A binder for this site has to cover exposed hydrophobic side chains on helices and loops while accommodating the polar and charged groups among them, which are costly to strip of water. The target is a phosphotyrosine protein phosphatase I domain-containing protein from Candidatus Pacearchaeota, possibly a single domain of it, and the binder is a helical minibinder of 81 residues.

Target sequence: MKILLICKFNRFRSKIAESIFNKLNKNNKLKAKSAGIIMGRPISKEVLEASKEKGYVIKGKPQGISSDLLIWQDAIIIVADDVPTSLFKNNKKYGKKLIIWKIPDTDSNNKKELQKIIYQIEIKVKNLIKELK

Starting binder: GRLERIRRGKKIAKELIEALKNSKKGDFLKGILEAMYYELDRIEKKVEKGEATEKDREVEITVLFILKLVERESAKVLRNQ

All structures and binding changes here come from computational prediction, and none is measured at the bench.

In the F65E variant, the predicted bond with the target is far stronger than in the starting design. On binder helix 3, glutamate lies against target Ile38 just as phenylalanine did. Elsewhere, binder Ile32 now reaches target Leu87 and Phe88, and binder Ile66 also meets that leucine, so removing the ring may let both helices settle better. The mutation is carried forward.

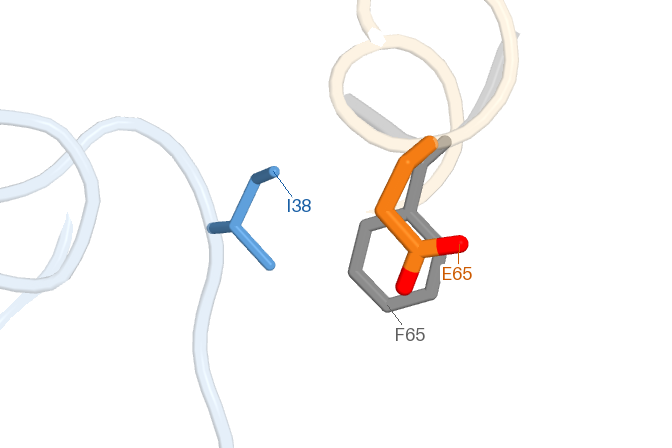
F65E beside target Ile38, with the old side chain gray, the new one orange and the target's residues blue. Here and below, any dashes link polar atoms that lie close in one sampled model; the discussion ignores those that don't recur across predictions.

If T62N is applied to this new best design, binding is expected to drop sharply. The helix 3 asparagine keeps threonine's contact with target Pro84 and adds hydrogen bonds to target Lys8 and the Asp82 backbone, but binder Ile32 loses target Phe88. The new bonds may not repay the desolvation and lost packing.

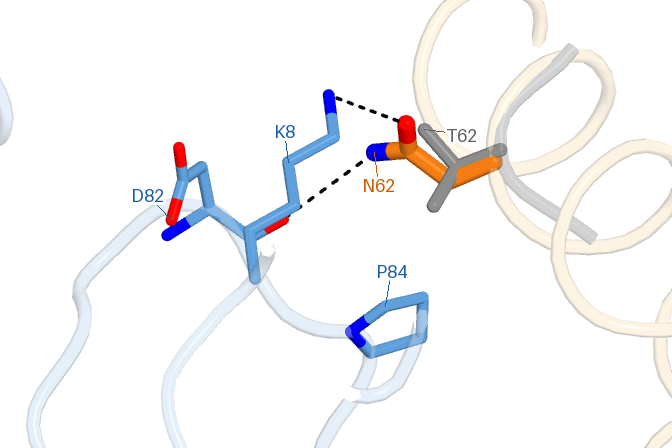
T62N with target Lys8, Asp82 and Pro84.

Per the model, binding after L69N moves downward from the best design so far. This helix 3 leucine covers target Ile37, Met39 and Gly64. Asparagine trades that coverage for a hydrogen bond to the backbone of target Ile65, and binder Ile66 loses target Leu87. Leucine's broad nonpolar contact appears to be worth more here.

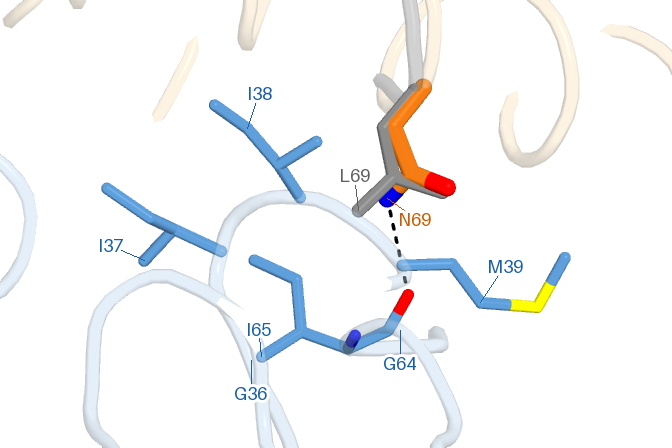
L69N with target Ile37, Met39, Gly64 and Ile65.

The V77K variant is predicted to engage the target far less strongly than the best design so far. Binder Val77, on helix 3, only grazes target Ser67, yet with lysine the binder cannot be placed reliably. So slight a contact does not explain the loss.

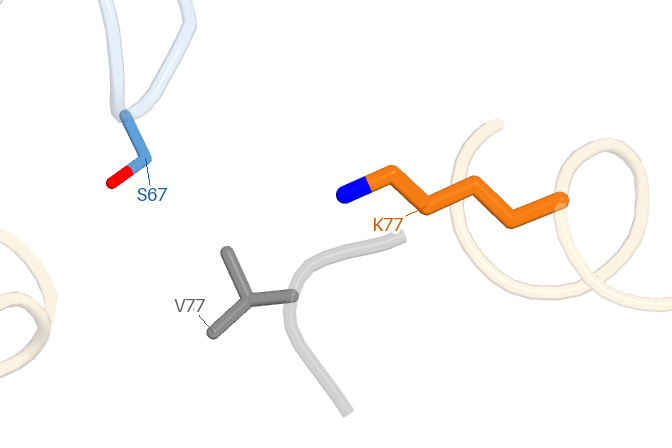
V77K near target Ser67, with the variant laid onto the earlier design's pose.

Next is L69V, which is modelled as a much looser binder than the best design so far. Valine merely brushes target Ile37 and Ile38, giving up leucine's hold on target Met39 and Gly64, although binder Asp27 gains a backbone hydrogen bond to target Tyr94. Taken with the asparagine result, this suggests that binder position 69 needs reach as well as hydrophobicity.

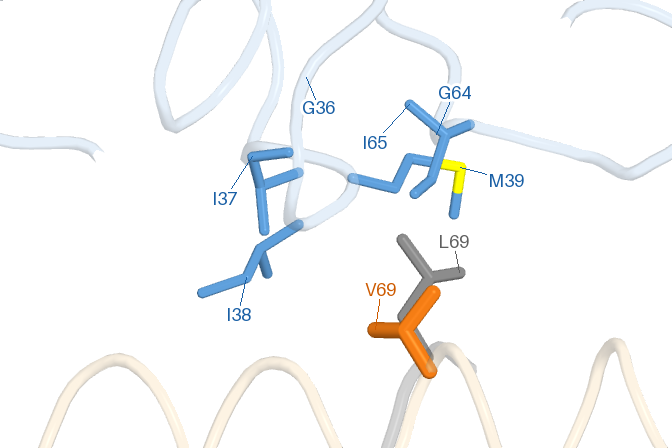
L69V with target Ile37, Ile38, Met39 and Gly64.

With E73K, the computed complex seems far more loosely bound than with the best design so far. Binder Glu73, on helix 3, rests against target Ser66, whereas the lysine variant has no dependable binding geometry. A carboxylate may suit the hydroxyl and backbone amides near the start of a target helix better than a positive charge does.

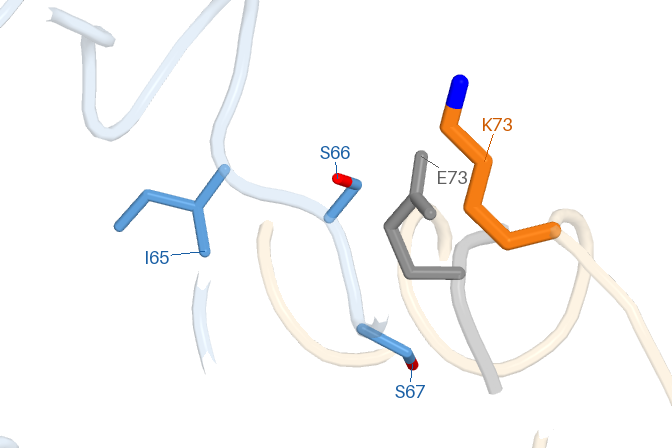
E73K with target Ile65, Ser66 and Ser67.

In the E65W variant, the predicted association is far weaker than in the best design so far. Glutamate contacts target Ile38, but with tryptophan the docking becomes uncertain. Since phenylalanine also fares poorly, I suspect that a bulky aromatic ring fits badly at this position.

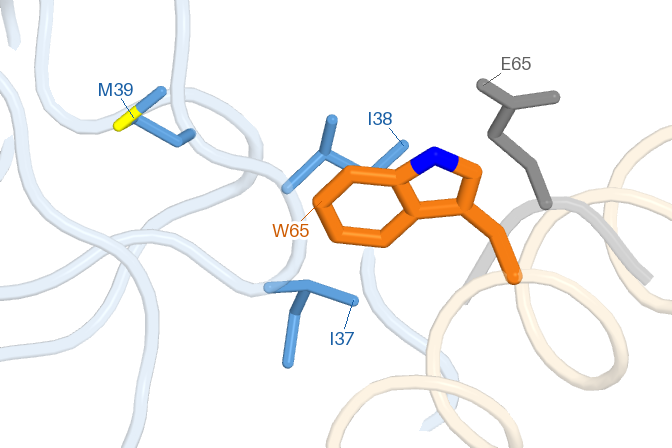
E65W with target Ile37, Ile38 and Met39.

If D27K is applied to the best design so far, binding is expected to go up. On helix 2, aspartate only skims target Asn90 and Tyr94, while lysine lies against the tyrosine. Binder Leu29 and Ile32 also pick up target Leu70. Lysine's methylene groups probably make a better partner for the ring than a short carboxylate. D27K is kept alongside F65E.

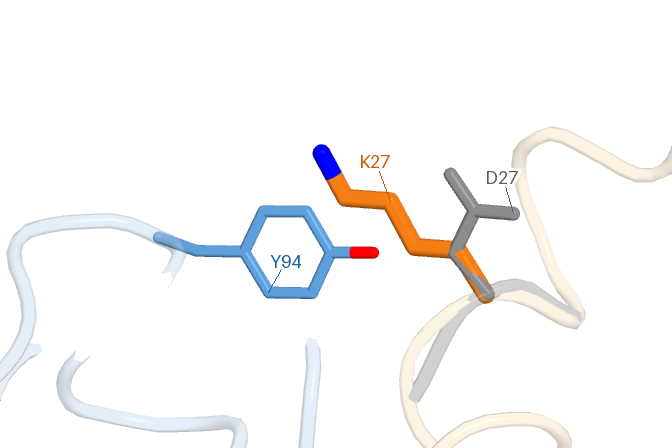
D27K beside target Tyr94.

Per the model, binding after I66F moves upward relative to that double mutant. From helix 3, isoleucine touches target Ile37 and Leu87. Phenylalanine keeps both and extends to target Ile65 and Phe88, while binder Val63 gains target Leu87. The ring seems to fill a hydrophobic hollow that isoleucine leaves partly empty. The best design so far now carries F65E, D27K and I66F.

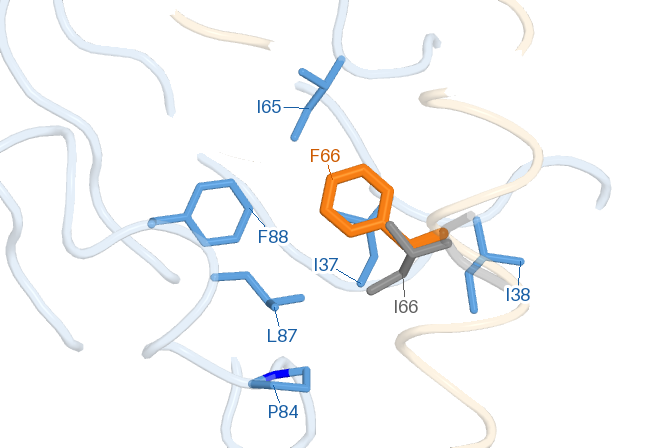
I66F among target Ile37, Ile65, Leu87 and Phe88.

The M36W variant is predicted to engage the target far less strongly than this triple mutant. Binder Met36, on helix 2, makes only glancing contact with target Leu87, and tryptophan leaves no trustworthy arrangement of the complex. There may be no room for an indole, since a light contact need not imply a cavity.

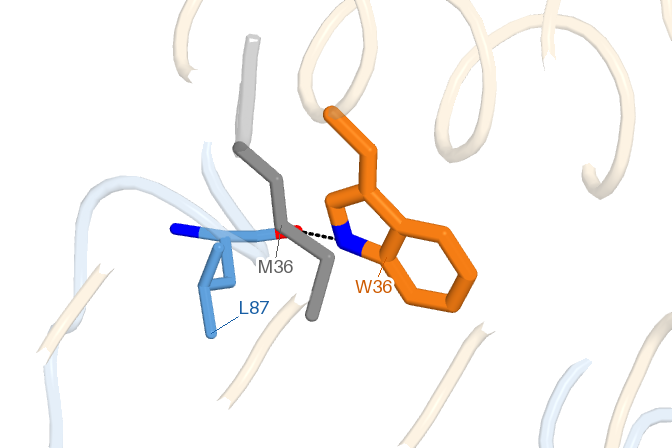
M36W beside target Leu87.

The mutation L78F gives a looser predicted binder than the best design so far. Neither side chain, near the end of helix 3, touches the target consistently, though binder Leu69 loses target Ile37. Any effect is presumably indirect, and the contacts do not show how it arises.

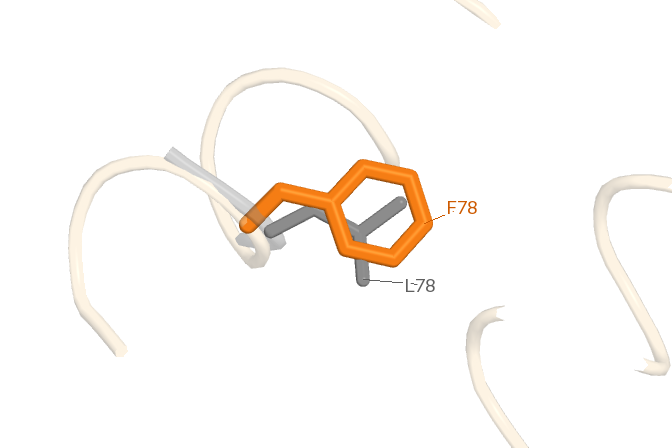
L78F, with no target residue close enough to draw.

With K27V, the modelled complex seems about as tightly bound as with the best design so far. Valine leans on target Tyr94 as lysine does. Binder Thr62 gains contact with target Lys8, while binder Gly31 loses its backbone hydrogen bond to target Asn90. The positive charge looks dispensable, but lysine stays.

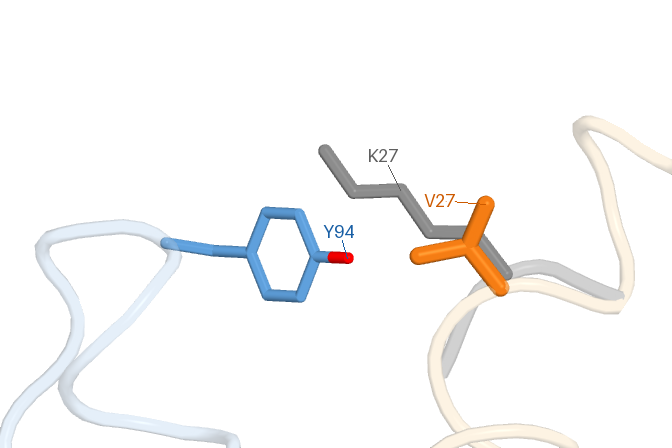
K27V beside target Tyr94.

In the E65M variant, the predicted bond with the target is about as strong as in the best design so far. Methionine and glutamate both sit against target Ile38, so the benefit of F65E probably owes more to shedding a rigid ring than to adding a charge. Glutamate is retained.

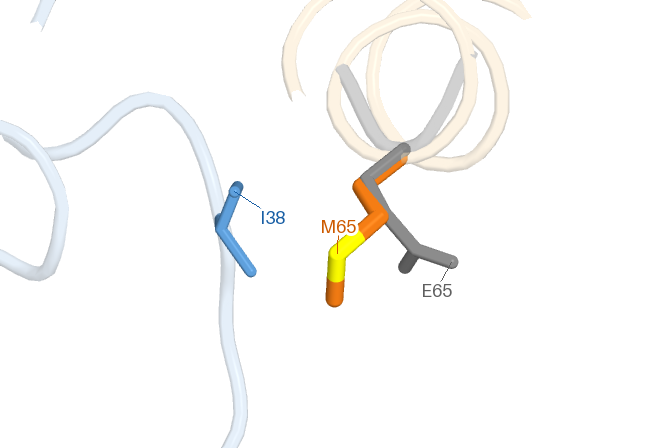
E65M beside target Ile38.

If E73R is applied to the best design so far, binding is expected to fall steeply. Arginine gives up glutamate's contact with target Ser66 and finds no lasting partner. Binder Lys25 and Leu29 let go of target Ser67, and binder Gly31 of target Asn90. New contacts from binder Lys25 to target Ile71 and binder Thr62 to target Lys8 apparently cannot compensate. Both basic substitutions argue against a long, positive side chain here.

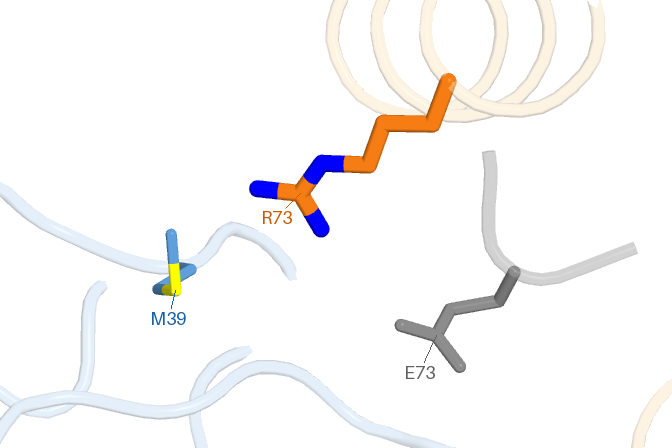
E73R with target Met39, the old binder laid onto the new pose.

Per the model, binding after A35Y stays roughly level with the best design so far. Alanine on helix 2 touches target Leu87, and tyrosine spreads onto target Ser86, Lys89 and Asn90 as well, while binder Thr62 meets target Lys8. Covering this polar rim may cost about as much as it returns, and alanine remains.

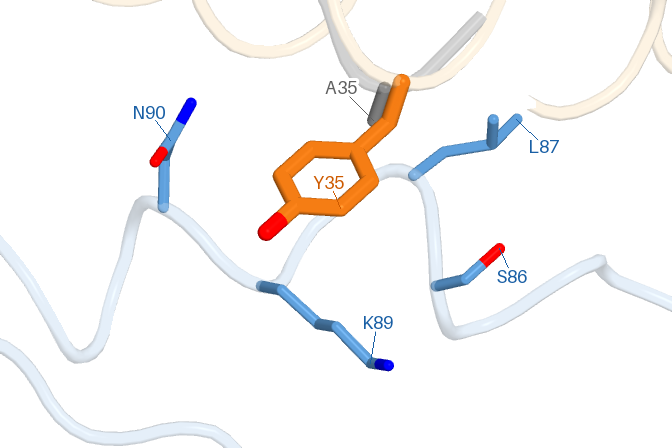
A35Y with target Ser86, Leu87, Lys89 and Asn90.

The R42E variant is predicted to engage the target about as strongly as the best design so far. Neither residue at this helix 2 position has a persistent target contact, which probably explains why reversing the charge matters so little. The mutation is not kept.

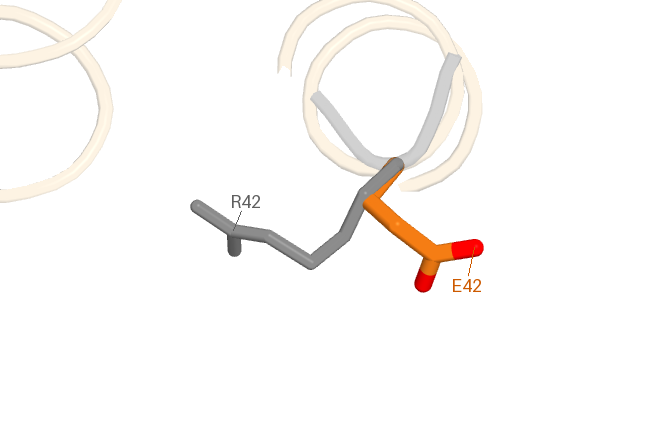
R42E, with no target residue close enough to draw.

Turning to F66Q, the result is a far looser predicted binder than the best design so far. Phenylalanine nestles among target Ile37, Ile65, Leu87 and Phe88, whereas the glutamine variant cannot be docked with confidence. An amide would probably shed water in this hollow without finding good hydrogen bond partners.

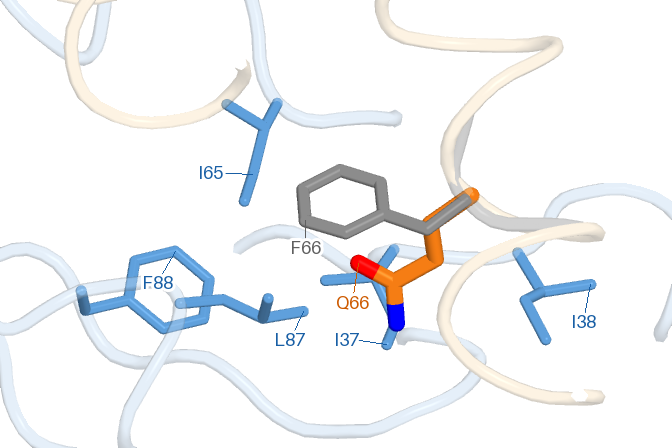
F66Q among target Ile37, Ile65, Leu87 and Phe88, with the variant laid onto the earlier design's pose.

With K27L, the computed complex seems about as tightly bound as with the best design so far. Leucine takes over lysine's contact with target Tyr94, and binder Thr62 now touches and hydrogen bonds to target Lys8. Since lysine, valine and leucine fare alike, an aliphatic surface against the ring is probably what matters. Lysine is again retained.

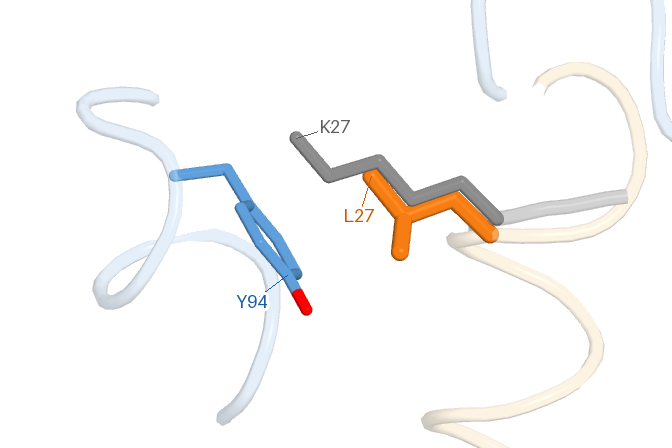
K27L beside target Tyr94.

In the F66R variant, the predicted bond with the target is much weaker than in the best design so far. The binder's placement is uncertain, so arginine's contacts cannot be read. It offers bulk, but burying its charge among the phenylalanine's hydrophobic partners is likely to be expensive.

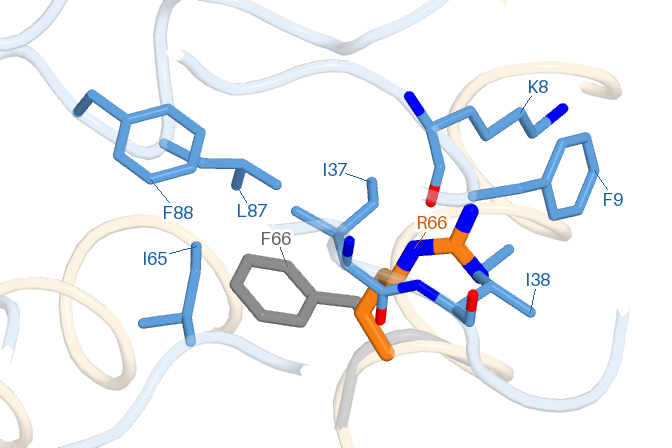
F66R among target Ile37, Ile65, Leu87 and Phe88, with the variant laid onto the earlier design's pose.

The best design overall carries D27K, F65E and I66F. It is predicted to bind far more strongly than the starting design, and its interface is modelled with confidence.

Final binder: GRLERIRRGKKIAKELIEALKNSKKGKFLKGILEAMYYELDRIEKKVEKGEATEKDREVEITVLEFLKLVERESAKVLRNQ

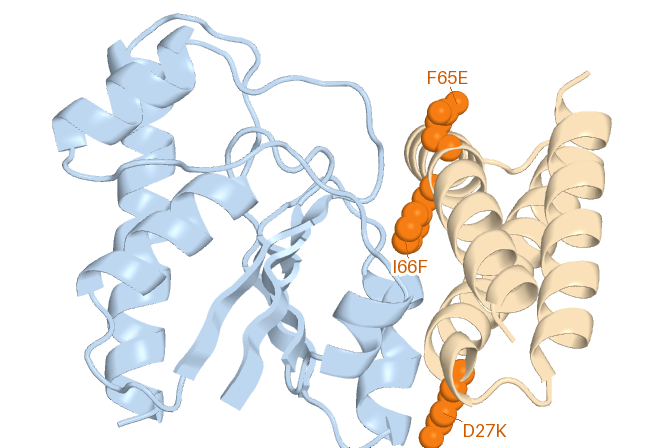
The final complex, with the target pale blue, the binder pale orange and the side chains changed by D27K, F65E and I66F as orange spheres.

The predictions favor a binder that lays helices 2 and 3 across the target's hydrophobic patch. On helix 3, position 66 does best with phenylalanine filling the hollow formed by target Ile37, Ile65, Leu87 and Phe88, and position 69 with a leucine that reaches target Ile37 and Gly64. Binder position 65 prefers a flexible, unbranched side chain such as glutamate or methionine against target Ile38. On helix 2, position 27 wants aliphatic surface against target Tyr94, with or without a positive charge. Binder Phe28, Leu29 and Ile32 extend the packing around target Leu70, though no variant tests them.

Toward the rim, the predictions favor keeping binder Glu73 beside target Ser66 and binder Thr62 on target Pro84, while binder positions 35 and 42 tolerate the changes tried. They disfavor aromatic rings at binder position 65, polar or charged groups at 66, shorter or polar residues at 69, positive charge at 73 or 77, and extra bulk at 36 or 78. They also argue against gaining a hydrogen bond at the expense of hydrophobic packing, as asparagine does at binder positions 62 and 69.